Target, a PIN domain-containing protein from a Cyclobacteriaceae bacterium: MEKLFLDTNLLLDFVLDRKPFSDQAERIIQLRFTHKKRLFTSALSIANVAYVVRKAGQNPFQVIAEMMDWVEIVNLTKAEFSQTIKSTFKDFEDALQFYTALEVGADVIITRDLKDFSSSSIPVNSPTQYLRTIKE

Starting nanobody: QVQLQESGGGLVQAGGSLRLSCAGSGRIFSLVSLAWFRQAPGKEREFVSSIFSKERFQVYRDSVKGRFTIARDNAANAVYLQMNSLKPEDTAVYYCAASGLRSEDTYWGQGTQVTVSS

Predicted starting complex, target first:
């Protein structure tokens, strides 16, 4: 089964219904039913979602509990931090997310912010780009 | 184990409405994502709609958005599909499905026939 690593903004686009991005995020999440894709994100992304949804006036405990129905959480360990420190990424958090995706063996990173992952050896697609590769 | 049984199908004229129901087994029902699929004669089974365990997140196939509404009632162990403004292309067998996060298999009901005449 193909493994999709979802960045923080994709999660927020869906959870907070952020138009116009939420429709494509919804279609990515559909793929767990329609194409048996496995969806992953980092523990860091989950923490960031909890913070943002609280600031948006929602209950983060409820939102995260609901997200755990459809996305698998990848732990952060010293190994990811060690790899991040040695990386050529400009942004520490982006590097950390990349090495987390690498740890789970992600086949693709799904993000609206393609240039943030320009150093990635894992394929990086926007939701739109990835969906164009999917046979109905 | 999850067991699913659909009901509410039938014959309806174009522009009409139907409500499908799916009864699920025990407390495991409240922990899984629930979905509706459909299969027209000679076509592959296609996704229609899904609802996650907390009811808050709902996903729709583009061709049914605005016409179909999925809902779940965890107290009744049921999921519903309200189908409005029905079109002949909605004619299919409709299946209720359940999938857990860590399961690679989908549990299926037996299906209920929906026929939309012009």
């Amino acid at each position: 089964m193909e493994k999709l690593f979802l960045d923080t903004n994709l999660l927020l686009d869906f959870v907070l219904d952020r138009k116009p991005f939420s429709d494509q995020a919804e279609r990515i999440i559909q793929l767990r039913f329609t194409h048996k894709k496995r969806l992953f994100t980092s523990a860091l992304s989950i923490a960031n979602v909890a913070y943002v949804v609280r600031k948006a006036g929602q209950n983060p405990f409820q939102v995260i509990a609901e997200m755990m129905d459809w996305v698998e959480i990848v732990n952060l360990t010293k190994a990811e931090f060690s790899q991040t420190i040695k990386s050529t990424f400009k942004d520490f958090e982006d590097a950390l997310q990349f090495y987390t995706a690498l740890e789970v063996g992600a086949d693709v990173i799904i993000t609206r912010d393609l240039k943030d992952f320009s150093s990635s050896s894992i394929p990086v697609n926007s939701p739109t780009q990835y969906l164009r590769t999917i046979k109905e | 184990q999850v067991q699913l049984q659909e009901s509410g199908g039938g014959l309806v004229q174009a522009g009409g409405s139907l409500r499908l129901s799916c009864a699920g087994s025990g407390r495991i029902f409240s922990l899984v994502s629930l979905a509706w699929f459909r299969q027209a004669p000679g076509k592959e089974r296609e996704f229609v709609s899904s609802i996650f365990s907390k009811e808050r997140f709902q996903v729709y196939r583009d061709s049914v958005k605005g016409r179909f509404t999925i809902a779940r009632d965890n107290a009744a162990n049921a999921v519903y599909l309200q189908m409005n403004s029905l079109k002949p292309e909605d004619t299919a067998v409709y299946y209720c499905a359940a999938s857990g996060l860590r399961s690679e298999d989908t549990y299926w009901g037996q299906g209920t026939q929906v026929t939309v005449s012009s």

The site was largely helical. Target F33 lay against binder CDR1, CDR2 and framework residues, the acidic target E66 and D69 faced CDR2, and target W70 and E72 met CDR3. Residues were numbered sequentially along each chain, without an antibody scheme.

All structures and binding outcomes were computed, not measured. Each mutant was made from and compared with the best design so far, called the template.

## Mutant 1

The binder received A to V at position 35 and L to R at position 101. A35 (CDR1) had grazed target F33, and L101 (CDR3) had rested against target D69, W70 and E72. The predicted verdict was an impaired binder. No reliable pose emerged, so nearby acidic residues were apparently not enough to make arginine useful here, although either mutation could have caused the loss.

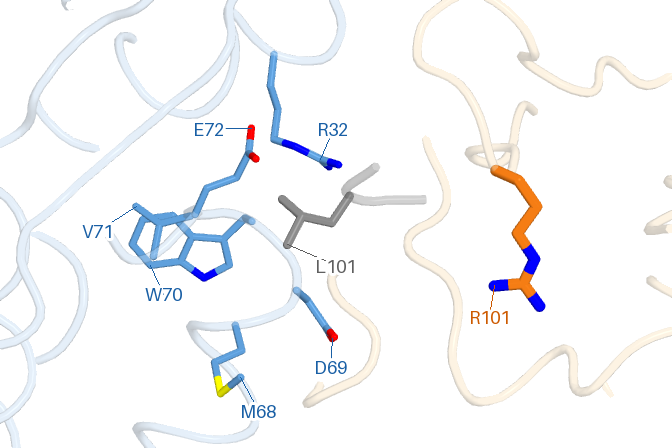
L to R at position 101, overlaid on the template pose near target D69, W70 and E72, with the old side chain gray, the new orange and target residues blue. Each close-up shows one of several predicted models, with close polar atoms joined by dashes; the text goes by what most predictions agree on, which may be fewer bonds.

## Mutant 2

CDR2 received S to Y at position 50 and F to V at position 52. Both original residues had touched target F33, and F52 also met target W70. The computed result was a probable loss in affinity. The binder could not be placed with confidence, perhaps because tyrosine crowded target F33 or valine left a gap beside it.

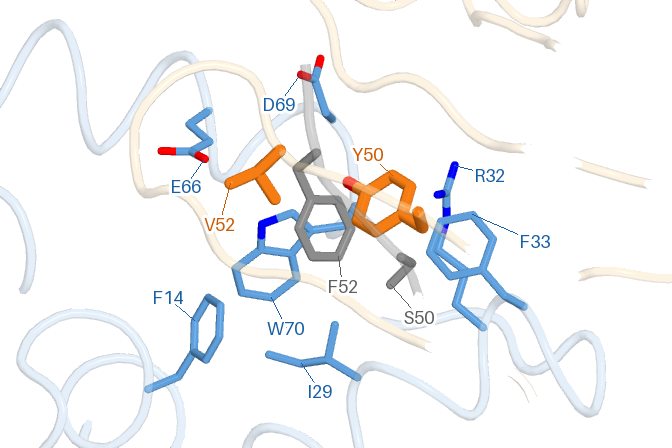
S to Y at position 50 and F to V at position 52, near target F33 and W70.

## Mutant 3

Here CDR2 carried R to H at position 56 and F to N at position 57. R56 had formed a salt bridge with target E66 and hydrogen bonds with target Q58 and the V15 backbone, while F57 lay against target F14, V15 and E66. The pair was predicted to be detrimental to binding. The pose was uncertain, but losing arginine's reach or phenylalanine's hydrophobic surface was a plausible cause.

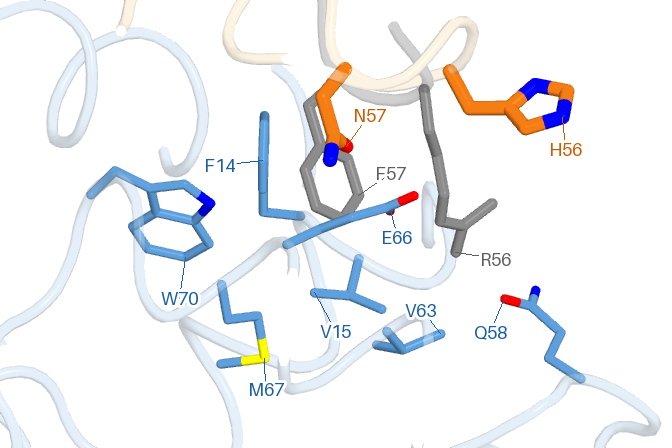
R to H at position 56 and F to N at position 57, overlaid on the template pose near target F14, V15 and E66.

## Mutant 4

The single mutation was E to G at position 55, a CDR2 residue without stable target contact. It appeared to boost modelled binding greatly, and this mutant became the template. Binder K54, G55 and R56 all gained backbone hydrogen bonds to target E66, and binder F52 also packed against it, although R56 lost its salt bridge. Glycine probably removed repulsion between two glutamates and let the loop settle around target E66.

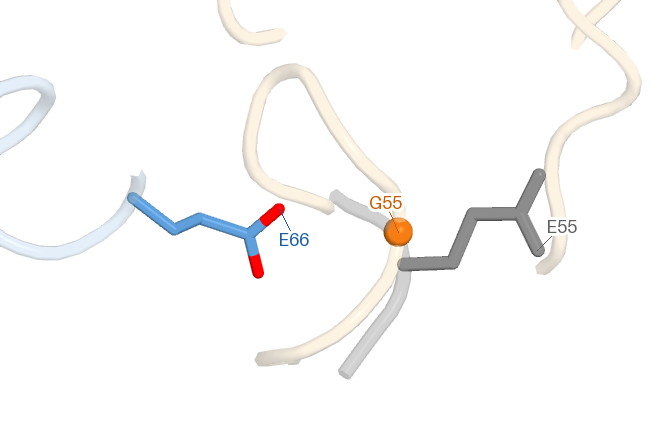
E to G at position 55, beside target E66.

## Mutant 5

F to G at position 52 removed a CDR2 ring that had contacted target F14, F33, E66, D69 and W70. Predicted binding came out far weaker than for the template. Glycine only brushed target E66 and D69, and a new contact between binder R56 and target Q62 did not compensate. The ring likely filled the space among the target's aromatic side chains.

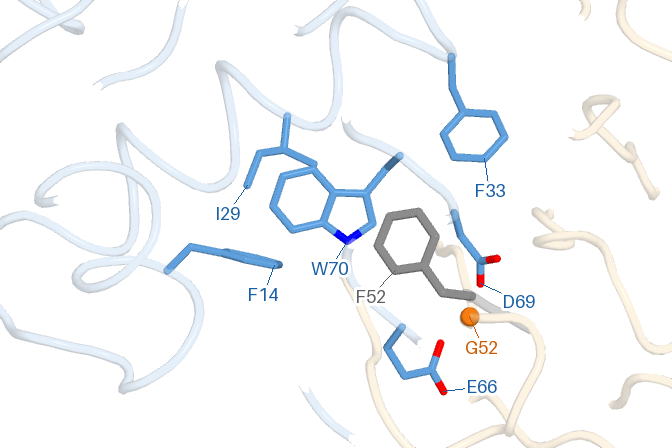
F to G at position 52, among target F14, F33 and W70.

## Mutant 6

A to F at position 35 enlarged the CDR1 residue that lightly touched target F33. Binding was expected to be reduced. The new ring did pack against target F33, and binder S33 gained a hydrogen bond to target D69, but binder V59 lost contact with target E26. The added bulk may have shifted the fit.

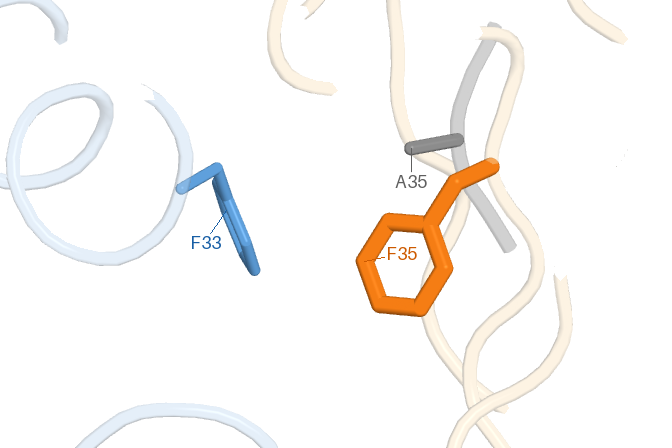
A to F at position 35, beside target F33.

## Mutant 7

This mutant combined S to W at position 53 with L to H at position 101. S53 (CDR2) had hydrogen-bonded to target D69 through backbone and side chain, and L101 had lain along target D69, W70, V71 and E72. The prediction was a severely impaired binder. No dependable pose was found; the lost hydroxyl, tryptophan's bulk or histidine's polarity could each have contributed.

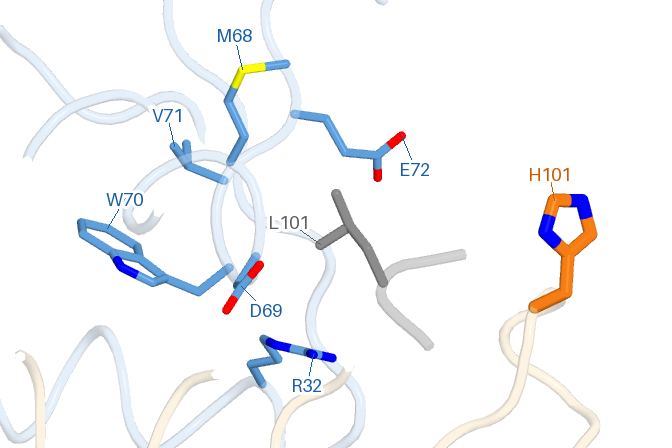
L to H at position 101, overlaid on the template pose near target D69, W70 and E72.

## Mutant 8

CDR3 received L to Y at position 101 and T to Q at position 106. L101 had covered target D69 through E72, whereas T106 had no lasting contact. The calculation pointed to a large loss in affinity. Tyrosine reached target M68 but no longer packed against W70, binder Q106 stayed unengaged, and binder F57 lost target V63. A poor fit of the larger ring seemed likely, although it was not tested alone.

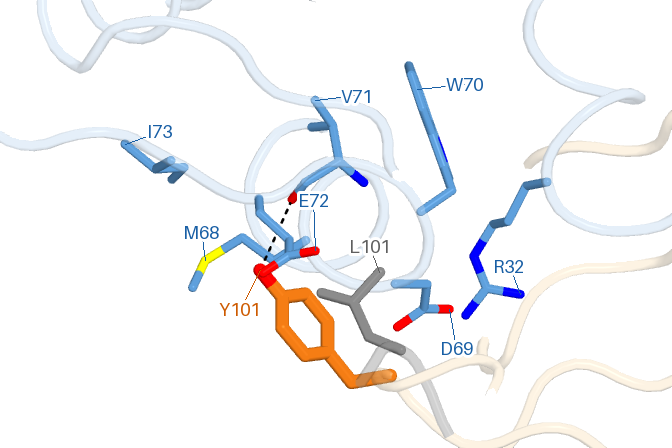
L to Y at position 101, near target M68, W70 and E72.

## Mutant 9

The mutations were S to A at position 53, the hydrogen-bond partner of target D69, and L to M at position 101, which adjoined target D69 through E72. Together they were predicted to be highly detrimental to binding. The complex could not be modelled reliably. Both changes were chemically modest, suggesting that the serine hydroxyl, a branched side chain at 101, or both mattered.

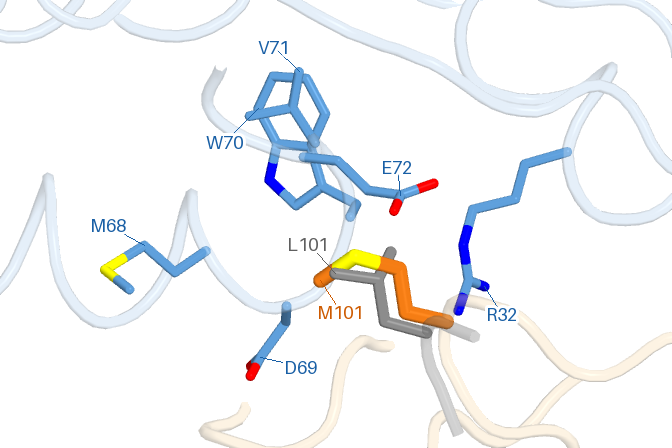
L to M at position 101, near target D69, W70 and E72.

## Mutant 10

CDR2 received F to H at position 52, R to I at position 56 and Q to R at position 58. F52 had sat among the target's aromatic residues, R56 had contacted target Q58, V63 and E66, and binder Q58 had skimmed target F14 and E26. The combination appeared to compromise modelled binding severely. No trustworthy pose remained. Losing F52 may have sufficed, as in mutant 5, but the effects were not separable.

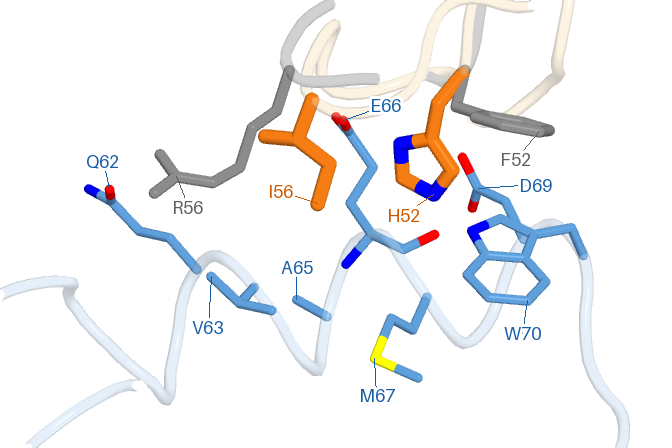
F to H at position 52 and R to I at position 56, overlaid on the template pose near target V63, E66 and W70.

## Mutant 11

This mutant carried S to G at position 53, L to V at position 101 and R to Y at position 102. S53 had bonded to target D69, L101 had spanned target D69 through E72, and R102 had just reached target E72. Computed binding was weaker than for the template. Valine kept leucine's partners and tyrosine packed against target E72, but glycine lost the bonds to target D69. Despite new contacts elsewhere, binder F52 and K54 also lost interactions with target E66, suggesting a loosened CDR2.

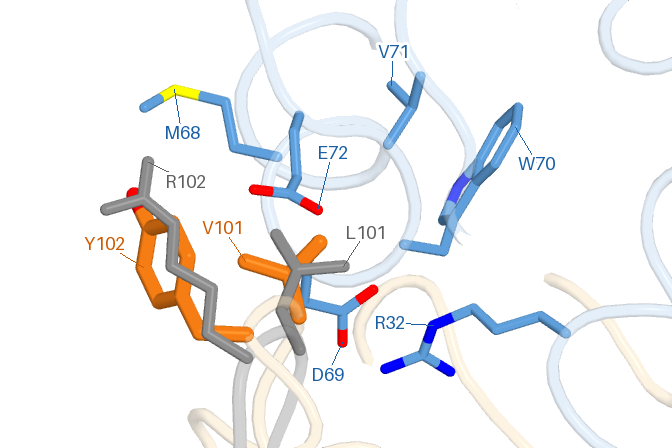
L to V at position 101 and R to Y at position 102, near target W70 and E72.

## Mutant 12

The binder received K to L at position 54, S to F at position 99 and L to I at position 101. K54 had engaged target E66, S99 (CDR3) had grazed target R32, and L101 had lined target D69 through E72. Binding was expected to be enhanced, and all three mutations entered the template.

L54 kept the backbone bond to target E66 and added packing against target Q62. Binder F99 and framework F37 both packed against target F33, while I101 retained target W70 and E72. Fuller burial of target F33 was a plausible explanation, but no mutation could be credited alone.

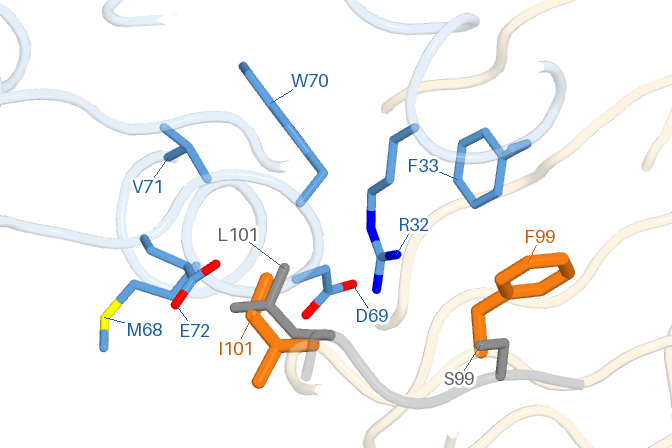
S to F at position 99 and L to I at position 101, near target F33, W70 and E72.

## Mutant 13

S to I at position 33 altered a CDR1 residue lying against target F33. The predicted verdict was a greatly impaired binder. Its placement became uncertain, possibly because a branched side chain could not fit beside the closely surrounded target ring.

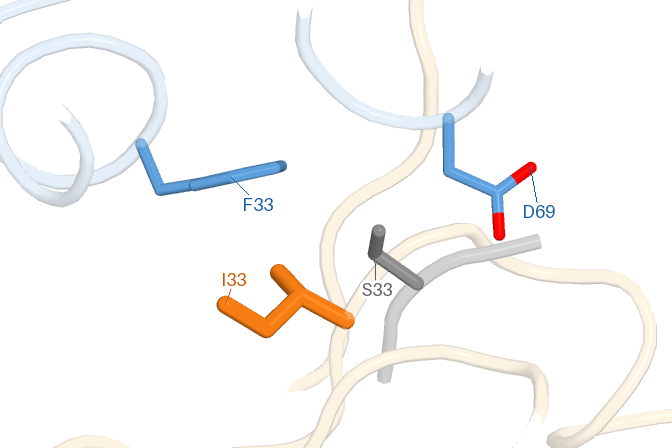
S to I at position 33, near target F33 and D69.

## Mutant 14

V to A at position 32 shortened a CDR1 residue with no persistent target contact. The prediction suggested no real difference in affinity, and the template was kept. Alanine was likewise unengaged, consistent with a position outside the interface.

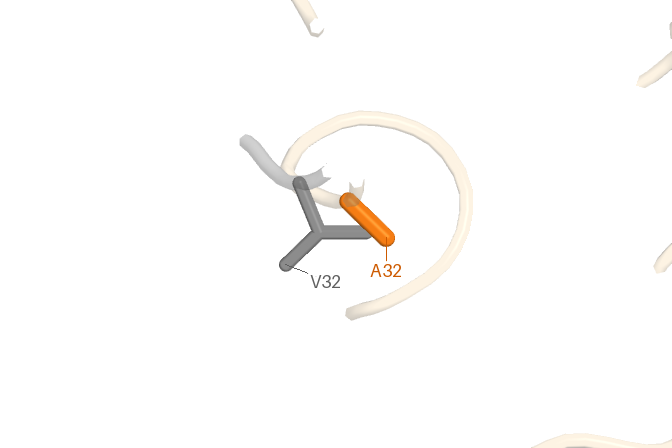
V to A at position 32, with no target residue close enough to draw.

## Mutant 15

The mutations were L to S at position 31 and S to E at position 103. L31 (CDR1) had brushed target D69, and S103 (CDR3) had no stable partner. The pair was predicted to benefit binding and was retained. Serine still only brushed target D69 and glutamate found no partner, so the contacts did not explain the gain.

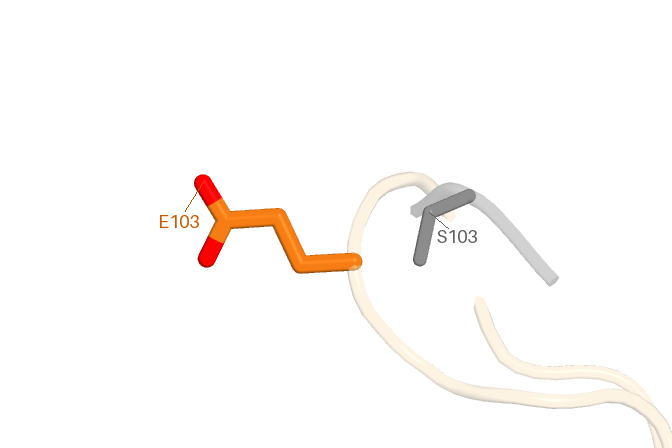
S to E at position 103, with the old binder overlaid on the new pose and no target residue close enough to draw.

## Resulting design

Mutant 15 was the best design, with predicted binding far better than at the start. It carried L to S at position 31, K to L at 54, E to G at 55, S to F at 99, L to I at 101 and S to E at 103.

Final nanobody: QVQLQESGGGLVQAGGSLRLSCAGSGRIFSSVSLAWFRQAPGKEREFVSSIFSLGRFQVYRDSVKGRFTIARDNAANAVYLQMNSLKPEDTAVYYCAAFGIREEDTYWGQGTQVTVSS

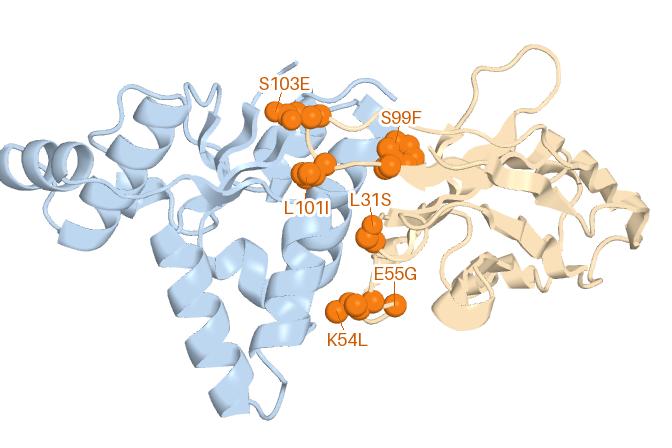
The final complex, with the target pale blue, the binder pale orange and side chains differing from the start as orange spheres.

The predictions favored enclosing target F33 with aromatic binder residues (F37, F47, F52 and F99) while keeping binder positions 33 and 35 small. In CDR2, they favored glycine at 55, with the loop backbone bonded to target E66, and probably serine at 53 for target D69. Binder R56 and F57 were best retained, although neither was mutated alone. Leucine or isoleucine at 101 appeared to suit target W70 and E72, again on evidence from combined mutations. Binder V59, Y60, D62 and K65, never varied, completed the interface, including salt bridges to target D23, E26 and R27.

The predictions argued against removing the F52 ring, adding bulk at 33 or 35, keeping glutamate at 55 and, less certainly, placing charged or aromatic side chains at 101.